# Nanobody designs against MJ1413

The target is UPF0145 protein MJ1413 from *Methanocaldococcus jannaschii*.

Target sequence: MGGMITTTTPYIEGKKIIKYLGFVHGVASVYVTVKYYEDVKDAYERALRESEDTALIRMVDNAKKLGANAIIGINSNYAMVGEKGDMIMVGIYGTAVVVEEDG

Starting nanobody, numbered sequentially: QVQLVESGGGMVQPGGSLRLSCAASGFTFDLYSMSWVRRAPGKGPEWVSYISNSGGDTIYADSVKGRFTISRDNAKNTLYLQMNSLKPEDTALYYCARSYRKGYEYDYWGQGTQVTVSS

Backbone model:
Amino acid sequence: MGGMITTTTPYIEGKKIIKYLGFVHGVASVYVTVKYYEDVKDAYERALRESEDTALIRMVDNAKKLGANAIIGINSNYAMVGEKGDMIMVGIYGTAVVVEEDG
Amino acid sequence: QVQLVESGGGMVQPGGSLRLSCAASGFTFDLYSMSWVRRAPGKGPEWVSYISNSGGDTIYADSVKGRFTISRDNAKNTLYLQMNSLKPEDTALYYCARSYRKGYEYDYWGQGTQVTVSS
């Protein structure tokens, strides 16, 4: 996963886009589990971080399979789902590209 | 004092198996996703596998998929990598890595454990 440039911006300063490889996406969902002695707020934040991290890794892996060295325009969506609203679902997406030094 | 200590490396013939372990201390282990990263002689780091905080999600590099299995025991603060059907190209120094930062995936590494696959 190292070596992939990831950014929320549509460009990377000092680089030019030489190929657009398309939409890439990573999705993850995690149950919120409150541990003994844990503040409920901390449990939700922990579950969110786990979902985000997994979704990001999945998106980056998918981009690498397309031959990308960067992902631009990254954005994310969050949902609370499950019967008791106890699952966090995260979708992260962007545009896989190949960039090189702007020369 | 974050510490990650890898073990279980060694010499093995092609087709053999090894199980790597990583003992974690100095932080709350189950708050962090973990990865295995390897560095072959003369090459830069290559990501091998990822496991989420809870262990509910795992991801593998294509080069190891179907042969390696990542797992964790959060009660024992230990990360594992079961390596089967080993090939000479798997020869590398294997690191246990902790990270949660975008664009820079690892903030702490162990010392590594050497895996050598040769006849």
């Amino acid at each position: 996963m190292g070596g992939m440039i990831t950014t929320t911006t549509p460009y990377i300063e000092g680089k030019k886009i030489i190929k657009y490889l398309g939409f890439v996406h990573g999705v993850a969902s995690v149950y919120v589990t409150v541990k003994y002695y844990e503040d409920v707020k901390d449990a939700y934040e922990r579950a969110l971080r786990e979902s985000e991290d997994t979704a990001l890794i999945r998106m980056v892996d998918n981009a690498k399979k397309l031959g990308a060295n960067a992902i631009i325009g990254i954005n994310s969506n969050y949902a609370m789902v499950g019967e008791k609203g106890d699952m966090i679902m995260v979708g992260i997406y962007g545009t896989a590209v190949v960039v090189e030094e702007d020369g | 004092q974050v510490q990650l200590v890898e073990s279980g490396g060694g010499m093995v013939q092609p087709g053999g198996s090894l199980r790597l372990s990583c003992a974690a201390s100095g932080f709350t282990f189950d708050l962090y996703s973990m990865s295995w990263v390897r560095r072959a002689p003369g090459k830069g780091p290559e990501w091998v596998s990822y496991i989420s905080n809870s262990g509910g999600d795992t991801i593998y590099a294509d080069s190891v998929k179907g042969r390696f299995t990542i797992s964790r025991d959060n009660a024992k603060n230990t990360l594992y990598l079961q390596m089967n059907s080993l090939k000479p190209e798997d020869t590398a120094l294997y690191y246990c890595a902790r990270s949660y930062r975008k664009g820079y995936e690892y903030d702490y590494w162990g010392q590594g454990t050497q895996v050598t696959v040769s006849s």

However plausible, the structures and binding effects described here are predictions, not measurements.

## 1. Gly103→Gln

Binder Gly103, in CDR3, has no steady contact with the target. If Gly103→Gln is engineered into this binder, the target is predicted to find it an essentially unchanged partner. Glutamine only grazes target Thr6, and new packing of binder Tyr104 on target Asp53 apparently adds little. The parent sequence stays.

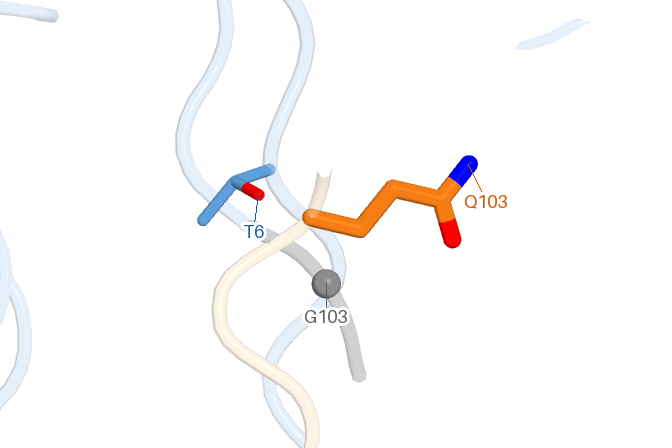
Gly103→Gln beside target Thr6, with the old side chain gray, the new one orange and target residues blue. The close-ups each come from a single predicted structure, whose polar contacts are dashed; the text counts only contacts that most of the models share.

## 2. Ile59→Phe

Binder Ile59, in CDR2, rests against Ile57 and Arg58 on a target helix. For Ile59→Phe, the model expects binding to fall. No reliable bound arrangement emerges, perhaps because the rigid ring fits poorly against the helix. Isoleucine stays.

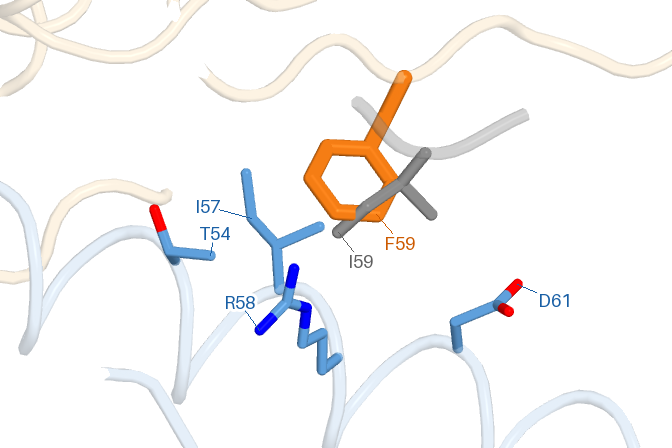
Ile59→Phe with target Thr54, Ile57, Arg58 and Asp61.

## 3. Ile59→Leu

This replacement shifts the branch point of the same side chain beside target Ile57 and Arg58. Within the binder, Ile59→Leu slightly increases predicted affinity. Leucine keeps both contacts and also reaches target Asp61, suggesting that its shape follows the helix more closely. This design becomes the parent sequence.

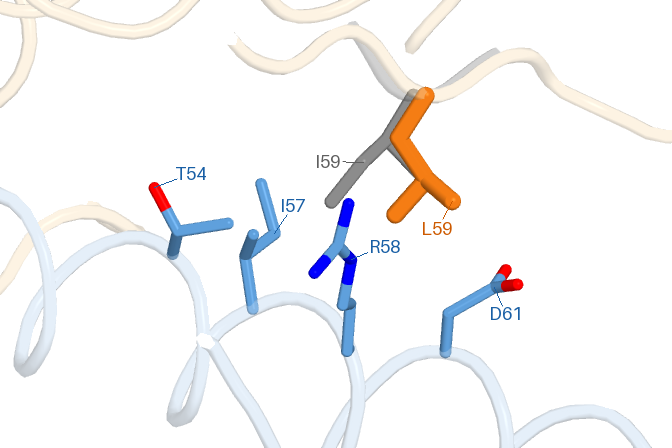
Ile59→Leu with target Thr54, Ile57, Arg58 and Asp61.

## 4. Leu59→Arg

Binder Leu59 lies against target Ile57, Arg58 and Asp61. Following Leu59→Arg, the target is expected to be bound far worse than by the parent sequence. The binder cannot be placed with confidence. Although arginine could pair with target Asp61, repulsion from Arg58 and poorer nonpolar packing probably dominate. Leucine stays.

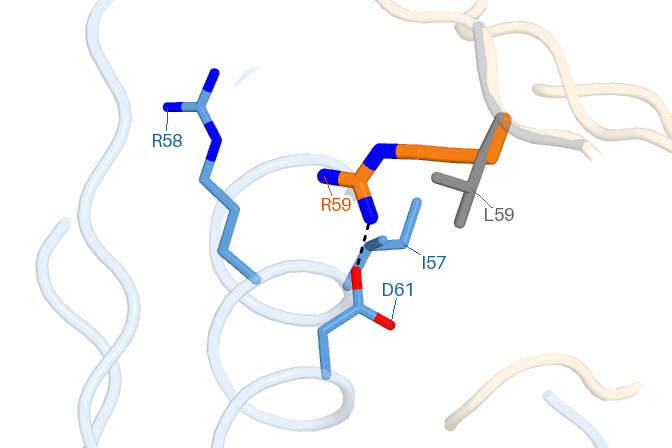
Leu59→Arg with target Ile57, Arg58 and Asp61, the old binder overlaid on the new pose.

## 5. Tyr104→Ile

Binder Tyr104, in CDR3, leans on target Leu56. If the binder undergoes Tyr104→Ile, the complex is predicted to form about as readily. Isoleucine meets target Met1, Leu56, Ile57 and Val60, while binder Lys102 gains a salt bridge to target Glu52 and packing against Asp53 and Leu56. These added contacts do not explain the flat result. Tyrosine stays.

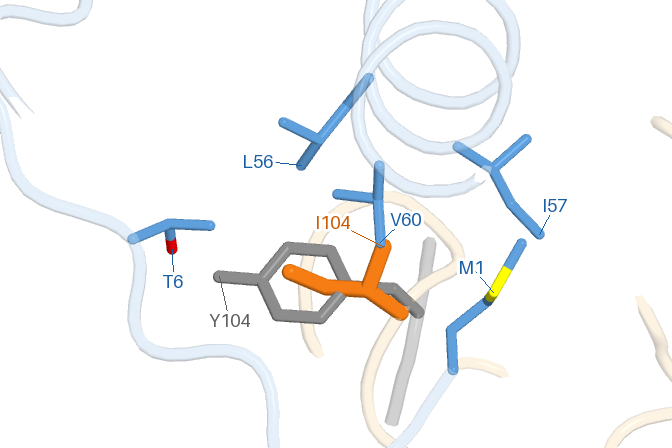
Tyr104→Ile with target Met1, Thr6, Leu56, Ile57 and Val60.

## 6. Asn53→Gly

Binder Asn53, in CDR2, sits against target Glu50. As modelled, Asn53→Gly strengthens binding. Glycine hardly reaches Glu50, but binder Tyr50 gains packing against target Asp53, and binder Lys102 against target Leu56. Removing the side chain may relieve crowding or let the loop bend more comfortably. This design becomes the parent sequence.

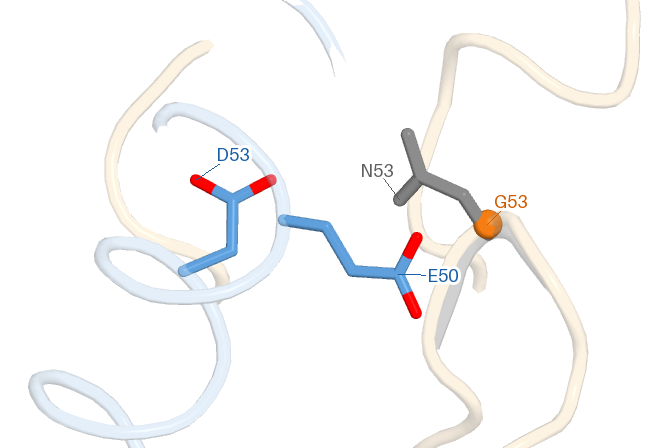
Asn53→Gly with target Glu50 and Asp53.

## 7. Leu31→Asn and Ser54→Lys

Binder Leu31, in CDR1, contacts target Arg46, while Ser54, in CDR2, hydrogen-bonds to target Glu50 through both backbone and side chain. With both replacements, the target is predicted to find the binder a far looser partner. No convincing complex emerges. Lysine complements glutamate's charge but probably cannot reproduce serine's short-range bonds, though either replacement could be responsible. Neither is kept.

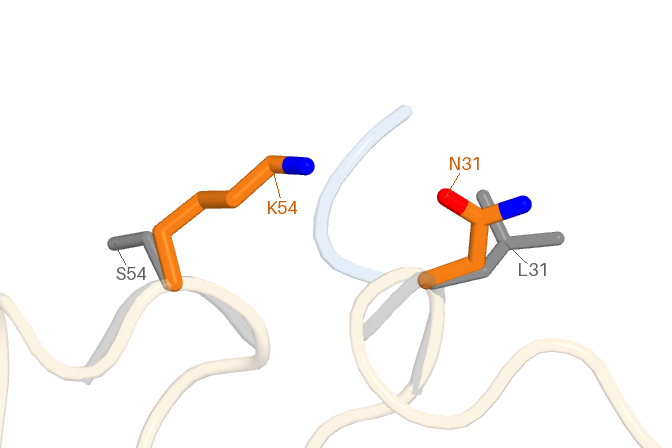
Leu31→Asn and Ser54→Lys, the old binder overlaid on the new pose.

## 8. Gly53→His and Ser54→Lys

Binder Gly53 only brushes target Glu50, which binder Ser54 holds by hydrogen bonds. For this pair of replacements, the model expects binding to fall sharply. The binder's placement becomes uncertain, plausibly because two large side chains crowd a turn lying close to the helix. Their separate effects are unresolved, and the parent sequence stays.

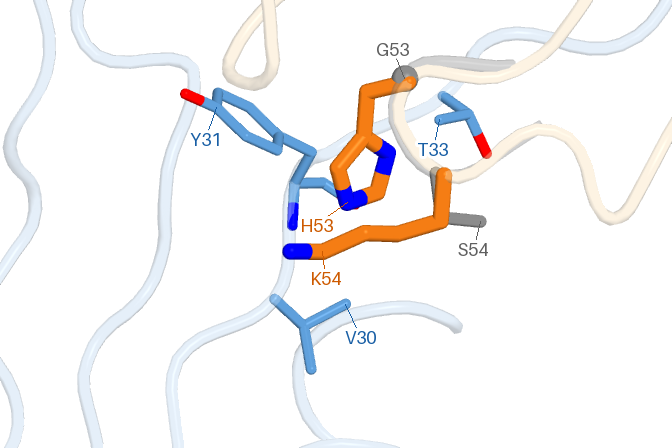
Gly53→His and Ser54→Lys with target Val30, Tyr31 and Thr33, the old binder overlaid on the new pose.

## 9. Leu31→Asp and Lys102→Trp

Binder Leu31 touches target Arg46, and Lys102, in CDR3, touches target Leu56. Together, Leu31→Asp and Lys102→Trp increase predicted affinity. Asp31 only skims target Lys35, Arg46 and Arg49, but its negative charge may suit that positive cluster. Trp102 lies against target Glu52 and Leu56, and its backbone hydrogen-bonds to target Asp53. This design alone cannot divide the credit, and both replacements enter the parent sequence.

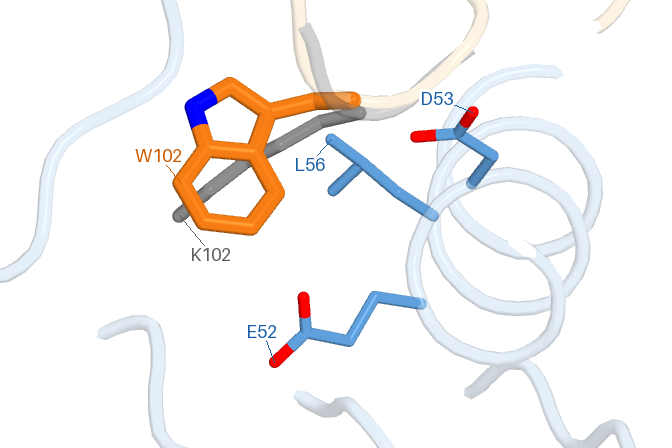
Lys102→Trp with target Glu52, Asp53 and Leu56.

## 10. Tyr104→Ser

Binder Tyr104 now hydrogen-bonds to target Thr6 and rests against Thr6 and Leu56. Following Tyr104→Ser, the target is expected to be bound about as well as by the parent sequence. Serine contacts target Met1 and hydrogen-bonds to its backbone, while binder Arg101 presses against the like-charged target Arg49. Binder Trp102 and Gly103 lose their backbone bonds to target Asp53, and Trp102 leaves target Leu56. Gains and losses may cancel. Tyrosine stays.

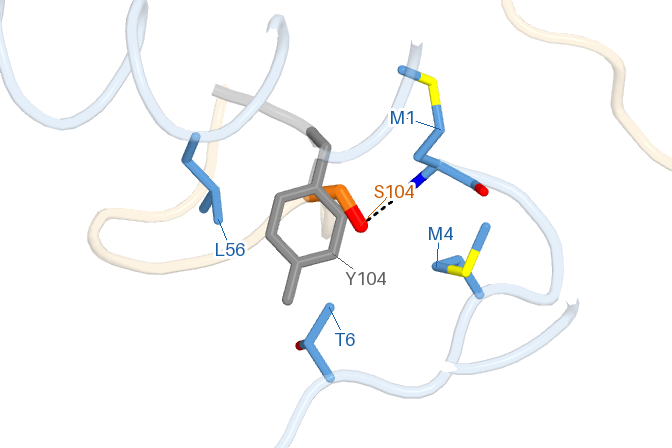
Tyr104→Ser with target Met1, Met4, Thr6 and Leu56.

## 11. Tyr50→His and Trp102→Lys

Binder Tyr50, in CDR2, spans target Asp53, Thr54 and Ile57, hydrogen-bonding to Thr54's backbone and side chain. Binder Trp102 contacts target Glu52, Asp53 and Leu56. If the binder undergoes both replacements, the complex is predicted to form far less readily. No dependable structure results. Histidine may be too short to reproduce tyrosine's bonds, although this design does not isolate it. Neither replacement is kept.

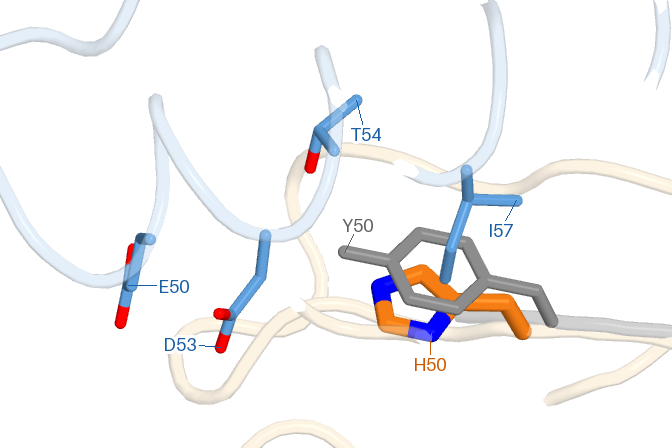
Tyr50→His with target Glu50, Asp53, Thr54 and Ile57.

## 12. Ser54→Asn and Trp102→Lys

Binder Ser54 bonds to target Glu50, while binder Trp102 engages target Glu52, Asp53 and Leu56. As modelled, Ser54→Asn with Trp102→Lys greatly weakens binding. The bound geometry is unresolved. Asparagine is polar, but its extra length may disrupt the close fit around Glu50. The parent sequence stays.

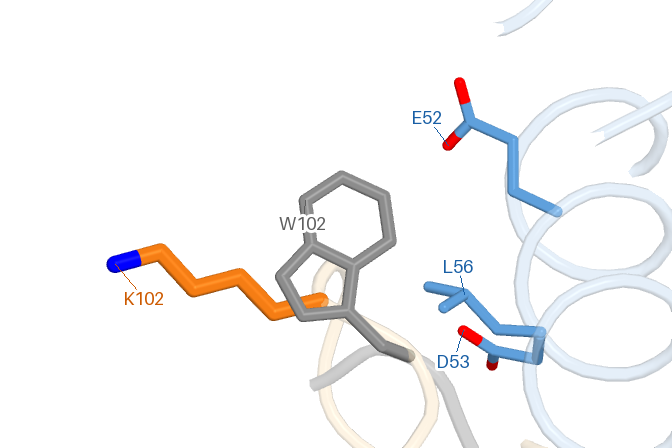
Trp102→Lys with target Glu52, Asp53 and Leu56.

## 13. Trp102→Lys

Here only binder Trp102, beside target Glu52, Asp53 and Leu56, is replaced. With Trp102→Lys engineered in, the target is predicted to find the binder much the same partner. Lysine hydrogen-bonds to target Thr6. Target Met1 shifts from binder Trp47 to Val37 and Pro45. Binder Tyr104 trades its bond to target Thr6 for contact with Gly2, and binder Gly103 loses its bond to target Asp53.

This tolerance suggests that Leu31→Asp supplies much of the gain in design 9, and that Tyr50→His and Ser54→Asn drive the losses in designs 11 and 12. Tryptophan stays.

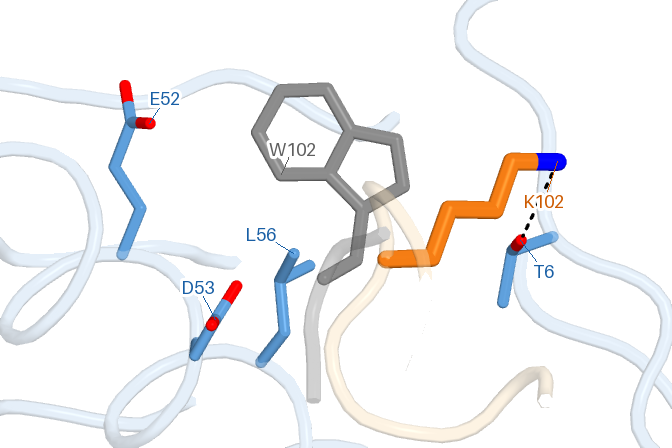
Trp102→Lys with target Thr6, Glu52, Asp53 and Leu56.

## 14. Tyr104→Trp

Binder Tyr104 contacts target Thr6 and Leu56. For Tyr104→Trp, the model expects binding to hold roughly steady. The larger ring covers target Met1, Thr6, Leu56 and Val60 and hydrogen-bonds to the Met4 backbone. Losses elsewhere may offset this: binder Tyr50 no longer packs against target Asp53, and binder Trp102 releases target Asp53 and Leu56. Tyrosine stays.

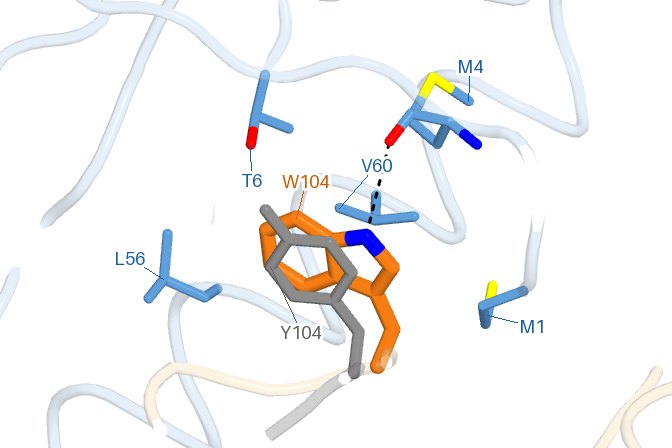
Tyr104→Trp with target Met1, Met4, Thr6, Leu56 and Val60.

## What the target wants from a binder

Design 9 is best overall, carrying Leu31→Asp, Asn53→Gly, Ile59→Leu and Lys102→Trp. It is predicted to bind far better than the start, with moderate confidence in its interface.

Final sequence: QVQLVESGGGMVQPGGSLRLSCAASGFTFDDYSMSWVRRAPGKGPEWVSYISGSGGDTLYADSVKGRFTISRDNAKNTLYLQMNSLKPEDTALYYCARSYRWGYEYDYWGQGTQVTVSS

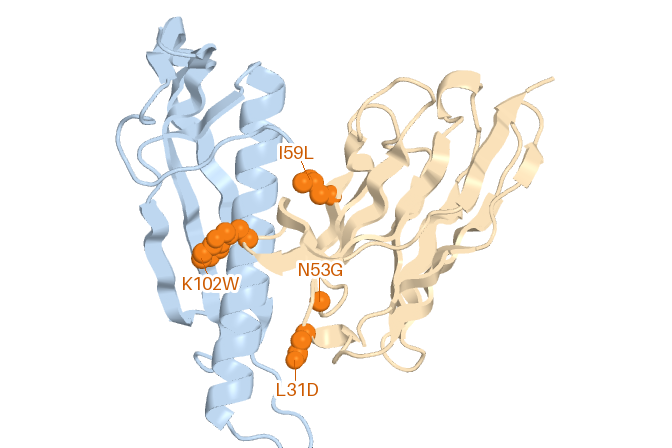
The final complex, with the target pale blue, the binder pale orange and side chains differing from the start as orange spheres.

The predictions favor a CDR2 fitted closely to the target helix. Binder Tyr50 supplies a ring and hydroxyl at target Thr54, while binder Ser52 and Ser54 bond to target Glu50, with glycine preferred to asparagine between them. Binder position 59 suits an aliphatic side chain, leucine narrowly ahead of isoleucine.

Around this core, binder Asp30, Asp57 and Asp62 pair with target Lys35, Arg58 and Lys65, respectively. Binder Ser33 bonds to target Asp53, and binder Trp47 covers target Met1 and Ile57, though none of these five binder residues is varied. An acidic residue also appears favored at binder position 31. CDR3 positions 102 to 104 tolerate every single replacement tried, and extra contacts there bring no clear predicted gain.

The predictions argue against phenylalanine or arginine at binder position 59 and, on evidence from paired replacements, against shortening Tyr50 or enlarging Ser54.